# Interface chemistry of a minibinder against a Dreissena cystatin domain-containing protein

The target is a cystatin domain-containing protein from the zebra mussel, Dreissena polymorpha, and the binder is a helical miniprotein of 78 residues.

Target sequence: MAAISCKILALTALVTMVQASSLSSFTLGGKEPMDSNDLEVDEIANFAANDIGSEYSVESVLKAQKQLVNGINYFLTIRISKSESIQARTCDVLVFNPPGTESYSLTSFSCY

Starting binder sequence: NDAGLSVEEKRARLTPLMRAELEEAGRQNPLVDPEFREEVLASFLAKLTEEFLKQRSTEPLHGVFKGFLNREIRRKAQ

The site centres on a target helix bearing L39, D42, E43 and N46, flanked by loop residues S36, N37 and E102 and a strand running from V58 to V61. In the starting design, binder residues F44, K47, F52 and V64 lie against target L39, while binder R56 and R71 form salt bridges with target E43 and D42 respectively. All structures and binding effects described here are computed predictions, not measurements. Each variant is built on, and compared with, the best design so far, called the current lead.

## Position 60 and the contacts around target L39 and E43

The first variant changes P to A at position 60, in binder helix 4, and the modelled interaction gets stronger. Neither residue touches the target steadily, and binder V64 actually loses its packing on target L39 and D42, so the contacts do not explain the gain. A60 is carried forward.

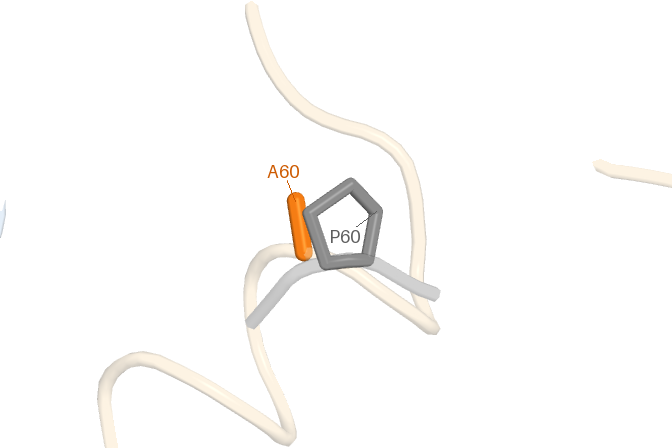
P to A at position 60, with the old binder laid onto the new pose and no target residue near enough to draw; close-ups show old side chains in gray, new ones in orange and target residues in blue. These views use one predicted model apiece and draw its polar contacts as dashes; the description keeps to bonds found in a majority of the models.

Changing F to V at position 52, in helix 3, makes the modelled interaction much weaker. The phenylalanine rests on target L39 and E40, whereas the valine variant has no reliable placement. Valine is probably too short to cover the same surface.

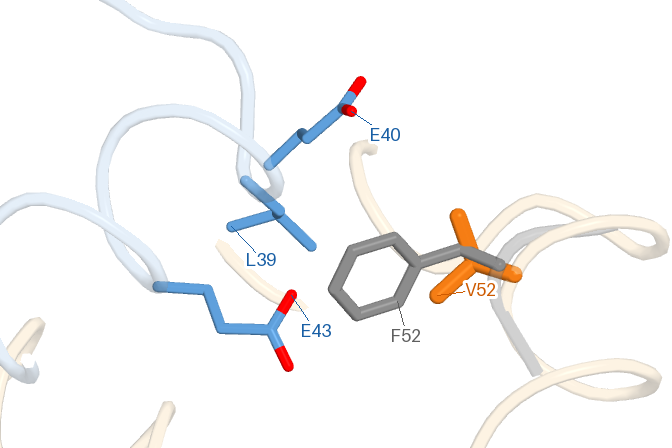
F to V at position 52, overlaid on the earlier pose, with target L39, E40 and E43.

The next variant combines R to Y at position 56, V to A at position 64 and R to E at position 71, and the modelled interaction weakens sharply. The arginines had paired with target E43 and D42, and the valine had packed on E43. No dependable pose remains. Removing positive charge and adding an acid plausibly suits this acidic helix poorly, although the edits cannot be separated.

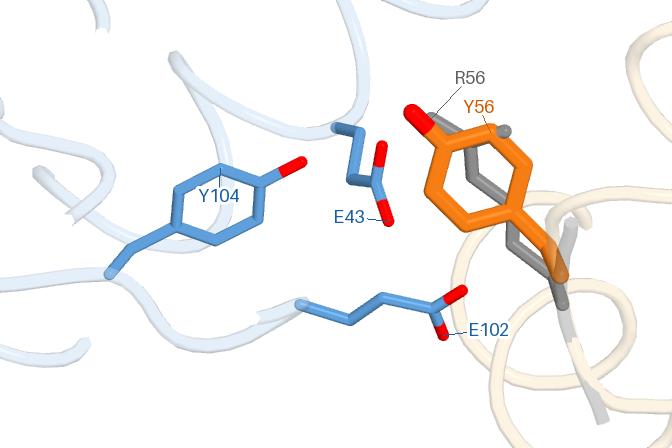
R to Y at position 56, overlaid on the earlier pose, with target E43, E102 and Y104.

With F to Y at position 52, the modelled interaction gets weaker. Tyrosine keeps the ring that lay on target L39 and E40 and adds only a hydroxyl, yet the complex is no longer confidently placed. That hydroxyl may be hard to accommodate in this version of the binder.

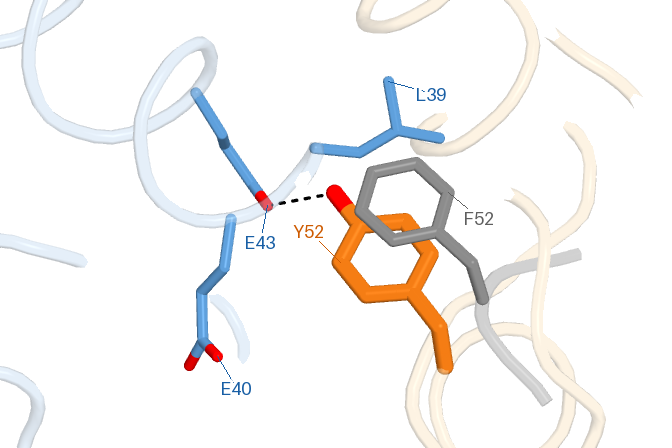
F to Y at position 52, beside target L39, E40 and E43.

Together, F to R at position 52, Q to G at position 55 and N to E at position 70 leave the modelled interaction far weaker. Binder Q55 had only grazed target E102, and binder N70 target S57 and V58, so losing the ring on target L39 is a natural suspect. With an uncertain pose and simultaneous edits, that remains a guess.

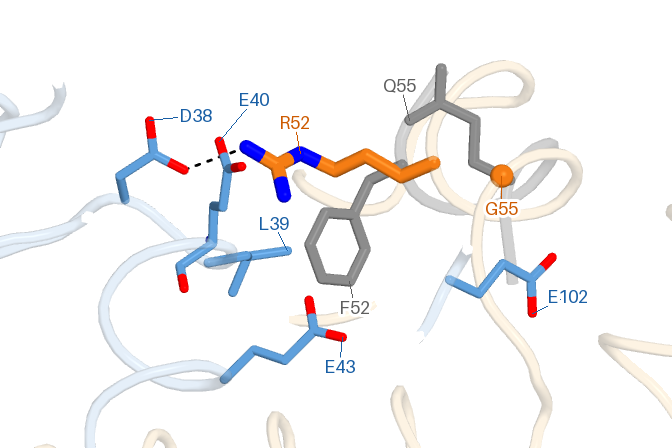
F to R at position 52 and Q to G at position 55, with target D38, L39, E40, E43 and E102.

## Helix 4 against the target helix

An edit of V to I at position 64 weakens the modelled interaction. Isoleucine keeps the valine's packing on target E43 and also reaches L39. The added contact does not account for the result, and shows that touching more of the target is not necessarily an advantage.

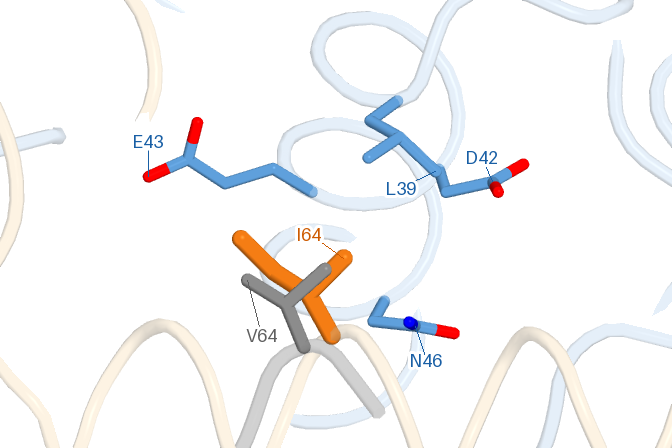
V to I at position 64, with target L39, D42, E43 and N46.

After A to V at position 60, the modelled interaction is essentially unchanged. Valine brushes target E43 and E102, where alanine had no steady contact, while binder K47 loses its hydrogen bond to the backbone of target N37. The current lead keeps alanine.

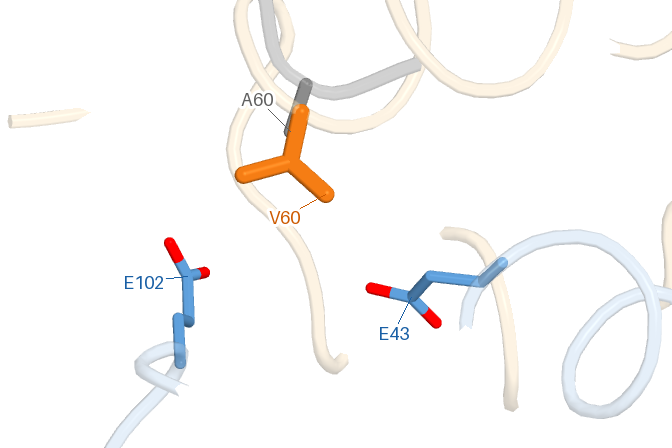
A to V at position 60, near target E43 and E102.

Changing G to V at position 67 makes the modelled interaction much stronger. Glycine scarcely reached target N46, but valine packs on D42, N46 and V58, apparently filling a gap between the target's helix and strand. Binder N70 gains a hydrogen bond to the backbone of target V58, and binder V64 and R71 gain packing on target L39 and V61 respectively. Binder K47, L48 and F52 give up some contact around target N37 to E40. This variant becomes the current lead.

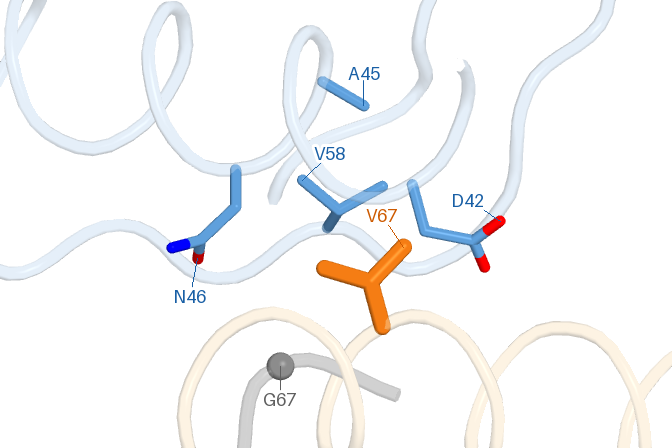
G to V at position 67, with target D42, A45, N46 and V58.

The modelled interaction becomes far weaker with V to W at position 64. Valine sat against target L39 and E43, and the tryptophan variant finds no convincing pose. Its large ring system probably cannot fit between the helices.

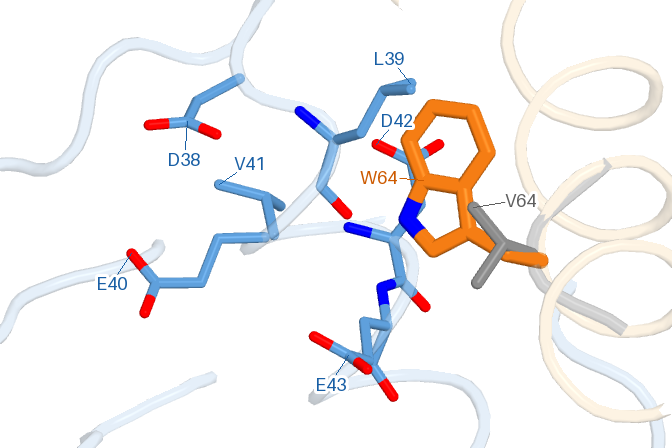
V to W at position 64, overlaid on the earlier pose, with target D38 to E43.

## The binder's loops and helices 2 and 3

Replacing R with I at position 56, in the loop before helix 4, greatly weakens the modelled interaction. Arginine both packed on target E43 and formed a salt bridge with it, and with isoleucine the placement becomes uncertain. This single edit suggests that the position needs arginine's reach, its positive charge or both.

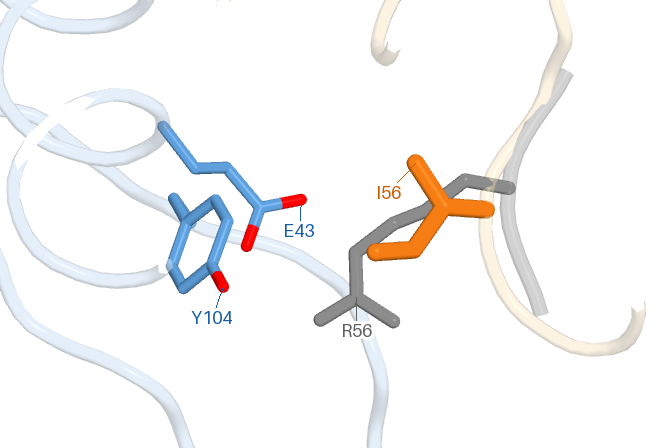
R to I at position 56, overlaid on the earlier pose, with target E43 and Y104.

A variant with L to M at position 48, F to E at position 52 and N to D at position 70 gives a much weaker modelled interaction. Previously, L48 grazed target L39, F52 packed on target L39 and E43, and N70 bonded to the backbone of target V58. No pose is now trustworthy. The added acids may be repelled by the acidic site, but no edit can be blamed individually.

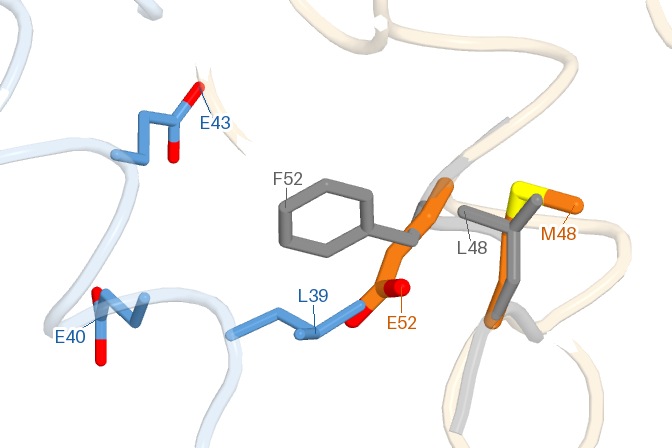
F to E at position 52 and L to M at position 48, overlaid on the earlier pose, with target L39, E40 and E43.

With F to D at position 44, in helix 2, the modelled interaction weakens greatly. Phenylalanine packed on target L39, which aspartate hardly reaches. Binder L48 picks up packing on that leucine, and binder R71 trades contacts with target S36 and V61 for hydrogen bonds to N37. These shifts apparently cannot compensate for replacing a hydrophobic ring with a short acid.

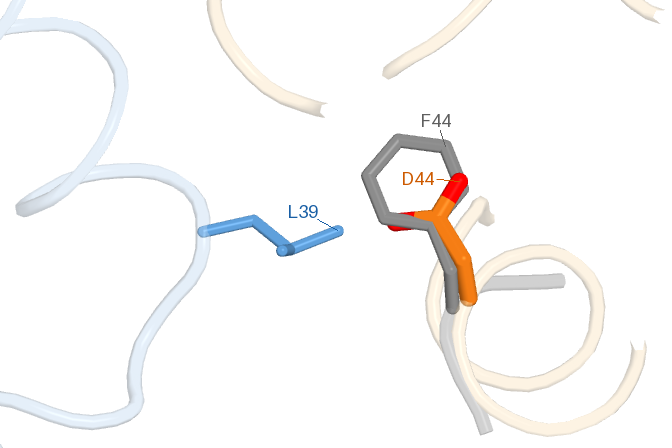
F to D at position 44, beside target L39.

## Helices 3 and 4 across the centre of the site

Combining F to Y at position 52, A to V at position 60 and V to I at position 64 strengthens the modelled interaction. Y52 still packs on target L39, and now hydrogen bonds to E43 where phenylalanine only packed. V60 lightly touches target N46, and I64 packs on target E43 but not L39. Binder K47 regains its bond to the backbone of target N37, while binder R71 leaves target V61.

All three edits are carried forward. None helped alone while position 67 was glycine, so the gain may depend on their combination, on V67, or on both.

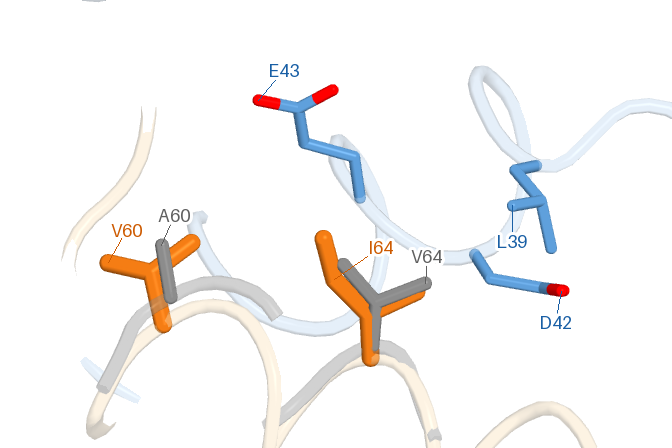
V to I at position 64 and A to V at position 60, with target L39, D42 and E43.

From I to L at position 64, the modelled interaction gets much weaker. Leucine packs on target D42 as well as E43, but the binder shifts. Its V67 loses target D42 and V58, and its F68 loses target L39, despite gains that include a salt bridge from binder K47 to target D42. Since these side chains are isomers, branching rather than size seems to matter.

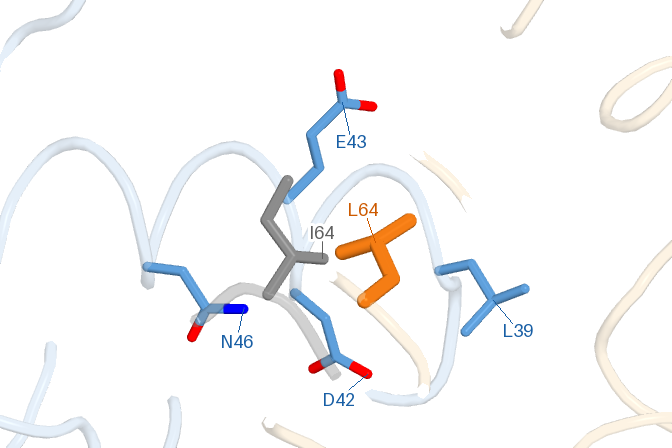
I to L at position 64, with target L39, D42, E43 and N46.

An edit of V to Y at position 67 leaves the modelled interaction far weaker. Of the valine's partners, target D42, N46 and V58, tyrosine keeps only N46. Binder K47 and N70 lose their hydrogen bonds to the target backbone, and binder F68 leaves target L39. The ring is probably too large for the space that valine fills.

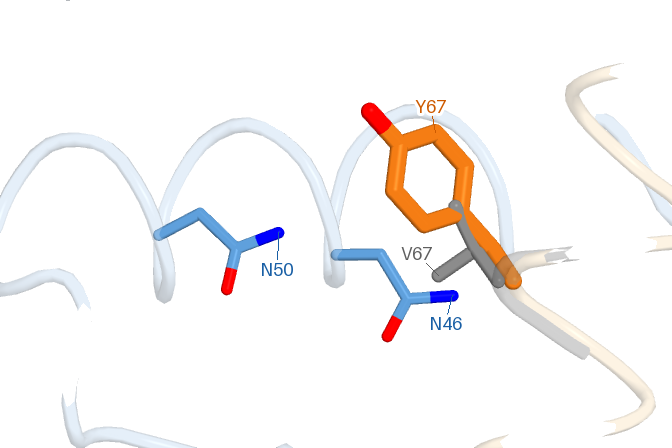
V to Y at position 67, with the old binder laid onto the new pose, near target N46 and N50.

The modelled interaction weakens heavily when K to N at position 47, V to L at position 67 and R to L at position 75 are made together. K47 had engaged target N37 and L39, V67 had packed between helix and strand, and R75 had hydrogen bonded to target S36 and N37. The pose is now unreliable, and each edit's share is unknown.

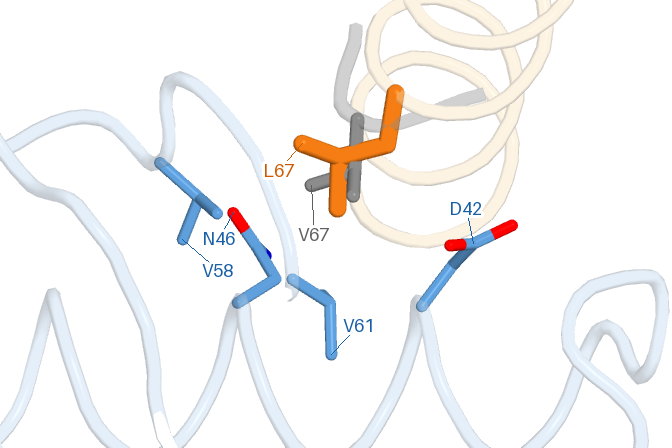
V to L at position 67, with target D42, N46, V58 and V61.

Changing V to A at position 67 makes the modelled interaction much weaker. Alanine only skims target N46 and no longer packs on D42 or V58. The pose shifts, with binder F68 losing target L39 and binder N70 losing its bond to target V58. Like glycine, alanine appears too small to fill the gap.

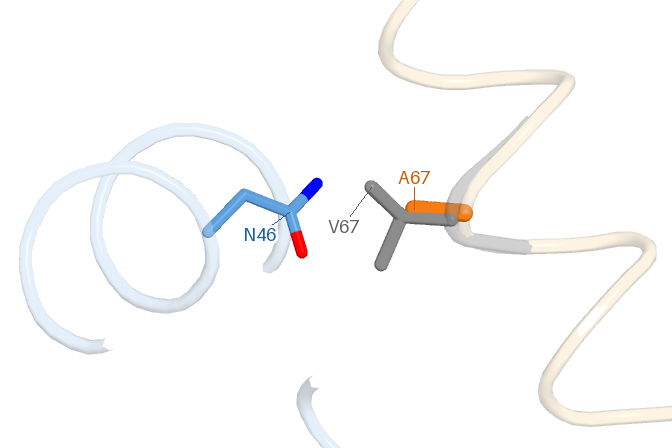
V to A at position 67, with the old binder laid onto the new pose, near target N46.

With I to H at position 64, the modelled interaction weakens markedly. Isoleucine packed on target E43, whereas the histidine variant cannot be placed with confidence. A flat, polar ring probably fits poorly where a compact branched side chain sat.

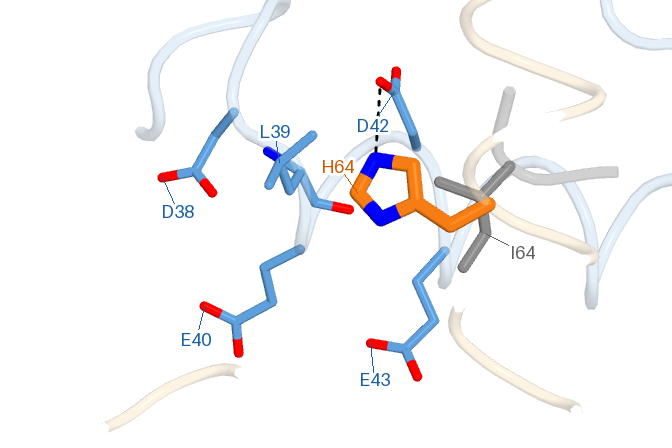
I to H at position 64, with target D38, L39, E40, D42 and E43.

A variant carrying Y to F at position 52, Q to K at position 55 and G to S at position 63 gives a far weaker modelled interaction. F52 keeps the packing on target L39 but cannot hydrogen bond to E43. K55 packs on target E102, which glutamine only grazed, and S63, like glycine, just touches target N46. Binder K47 also loses its bond to the backbone of target N37. The lost hydrogen bonds may contribute, but no edit is isolated.

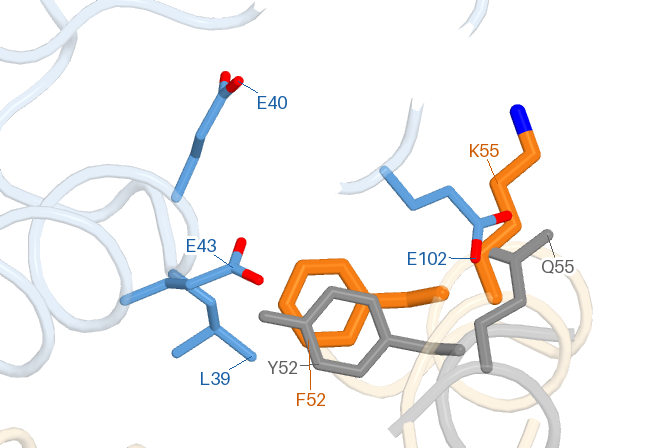
Y to F at position 52 and Q to K at position 55, with target L39, E40, E43 and E102.

## What the target wants from a binder

The best design overall carries Y52, V60, I64 and V67. Its modelled interaction is much stronger than that of the starting design, and its interface is predicted with confidence.

Final binder sequence: NDAGLSVEEKRARLTPLMRAELEEAGRQNPLVDPEFREEVLASFLAKLTEEYLKQRSTEVLHGIFKVFLNREIRRKAQ

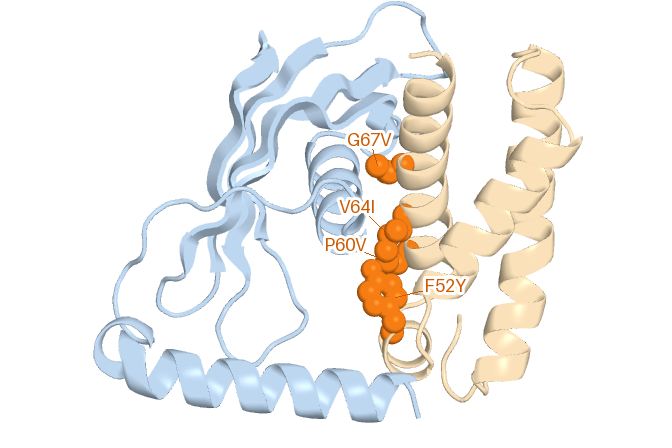
The final complex, with the target in pale blue, the binder in pale orange and side chains that differ from the start as orange spheres.

The predictions favor a close fit from binder helix 4. Position 67 prefers valine against target D42, N46 and V58, with glycine and alanine seemingly too small and tyrosine too large. Position 64 prefers valine or isoleucine against target E43, depending on the surrounding residues, and disfavors leucine, histidine and tryptophan. Position 60 makes little contact and accepts alanine or valine.

Target L39 is best covered by aromatic side chains, supplied by binder F44, Y52 and F68. Tyrosine at position 52 also bonds to target E43, but is favored only in the design that also has V60, I64 and V67.

Around this packing, the predictions favor positive side chains facing the target's acids: binder R56 pairs with target E43 and E102, and binder R71 with target D42. At the edges, binder K47, R71 and R75 hydrogen bond to the target loop at S36 and N37, while binder N70 and R74 meet the target strand at V58 and S60, although none of these was edited alone. The predictions argue against adding acids at the interface, removing R56, giving up the rings at positions 44 and 52, or putting bulky side chains at positions 64 and 67.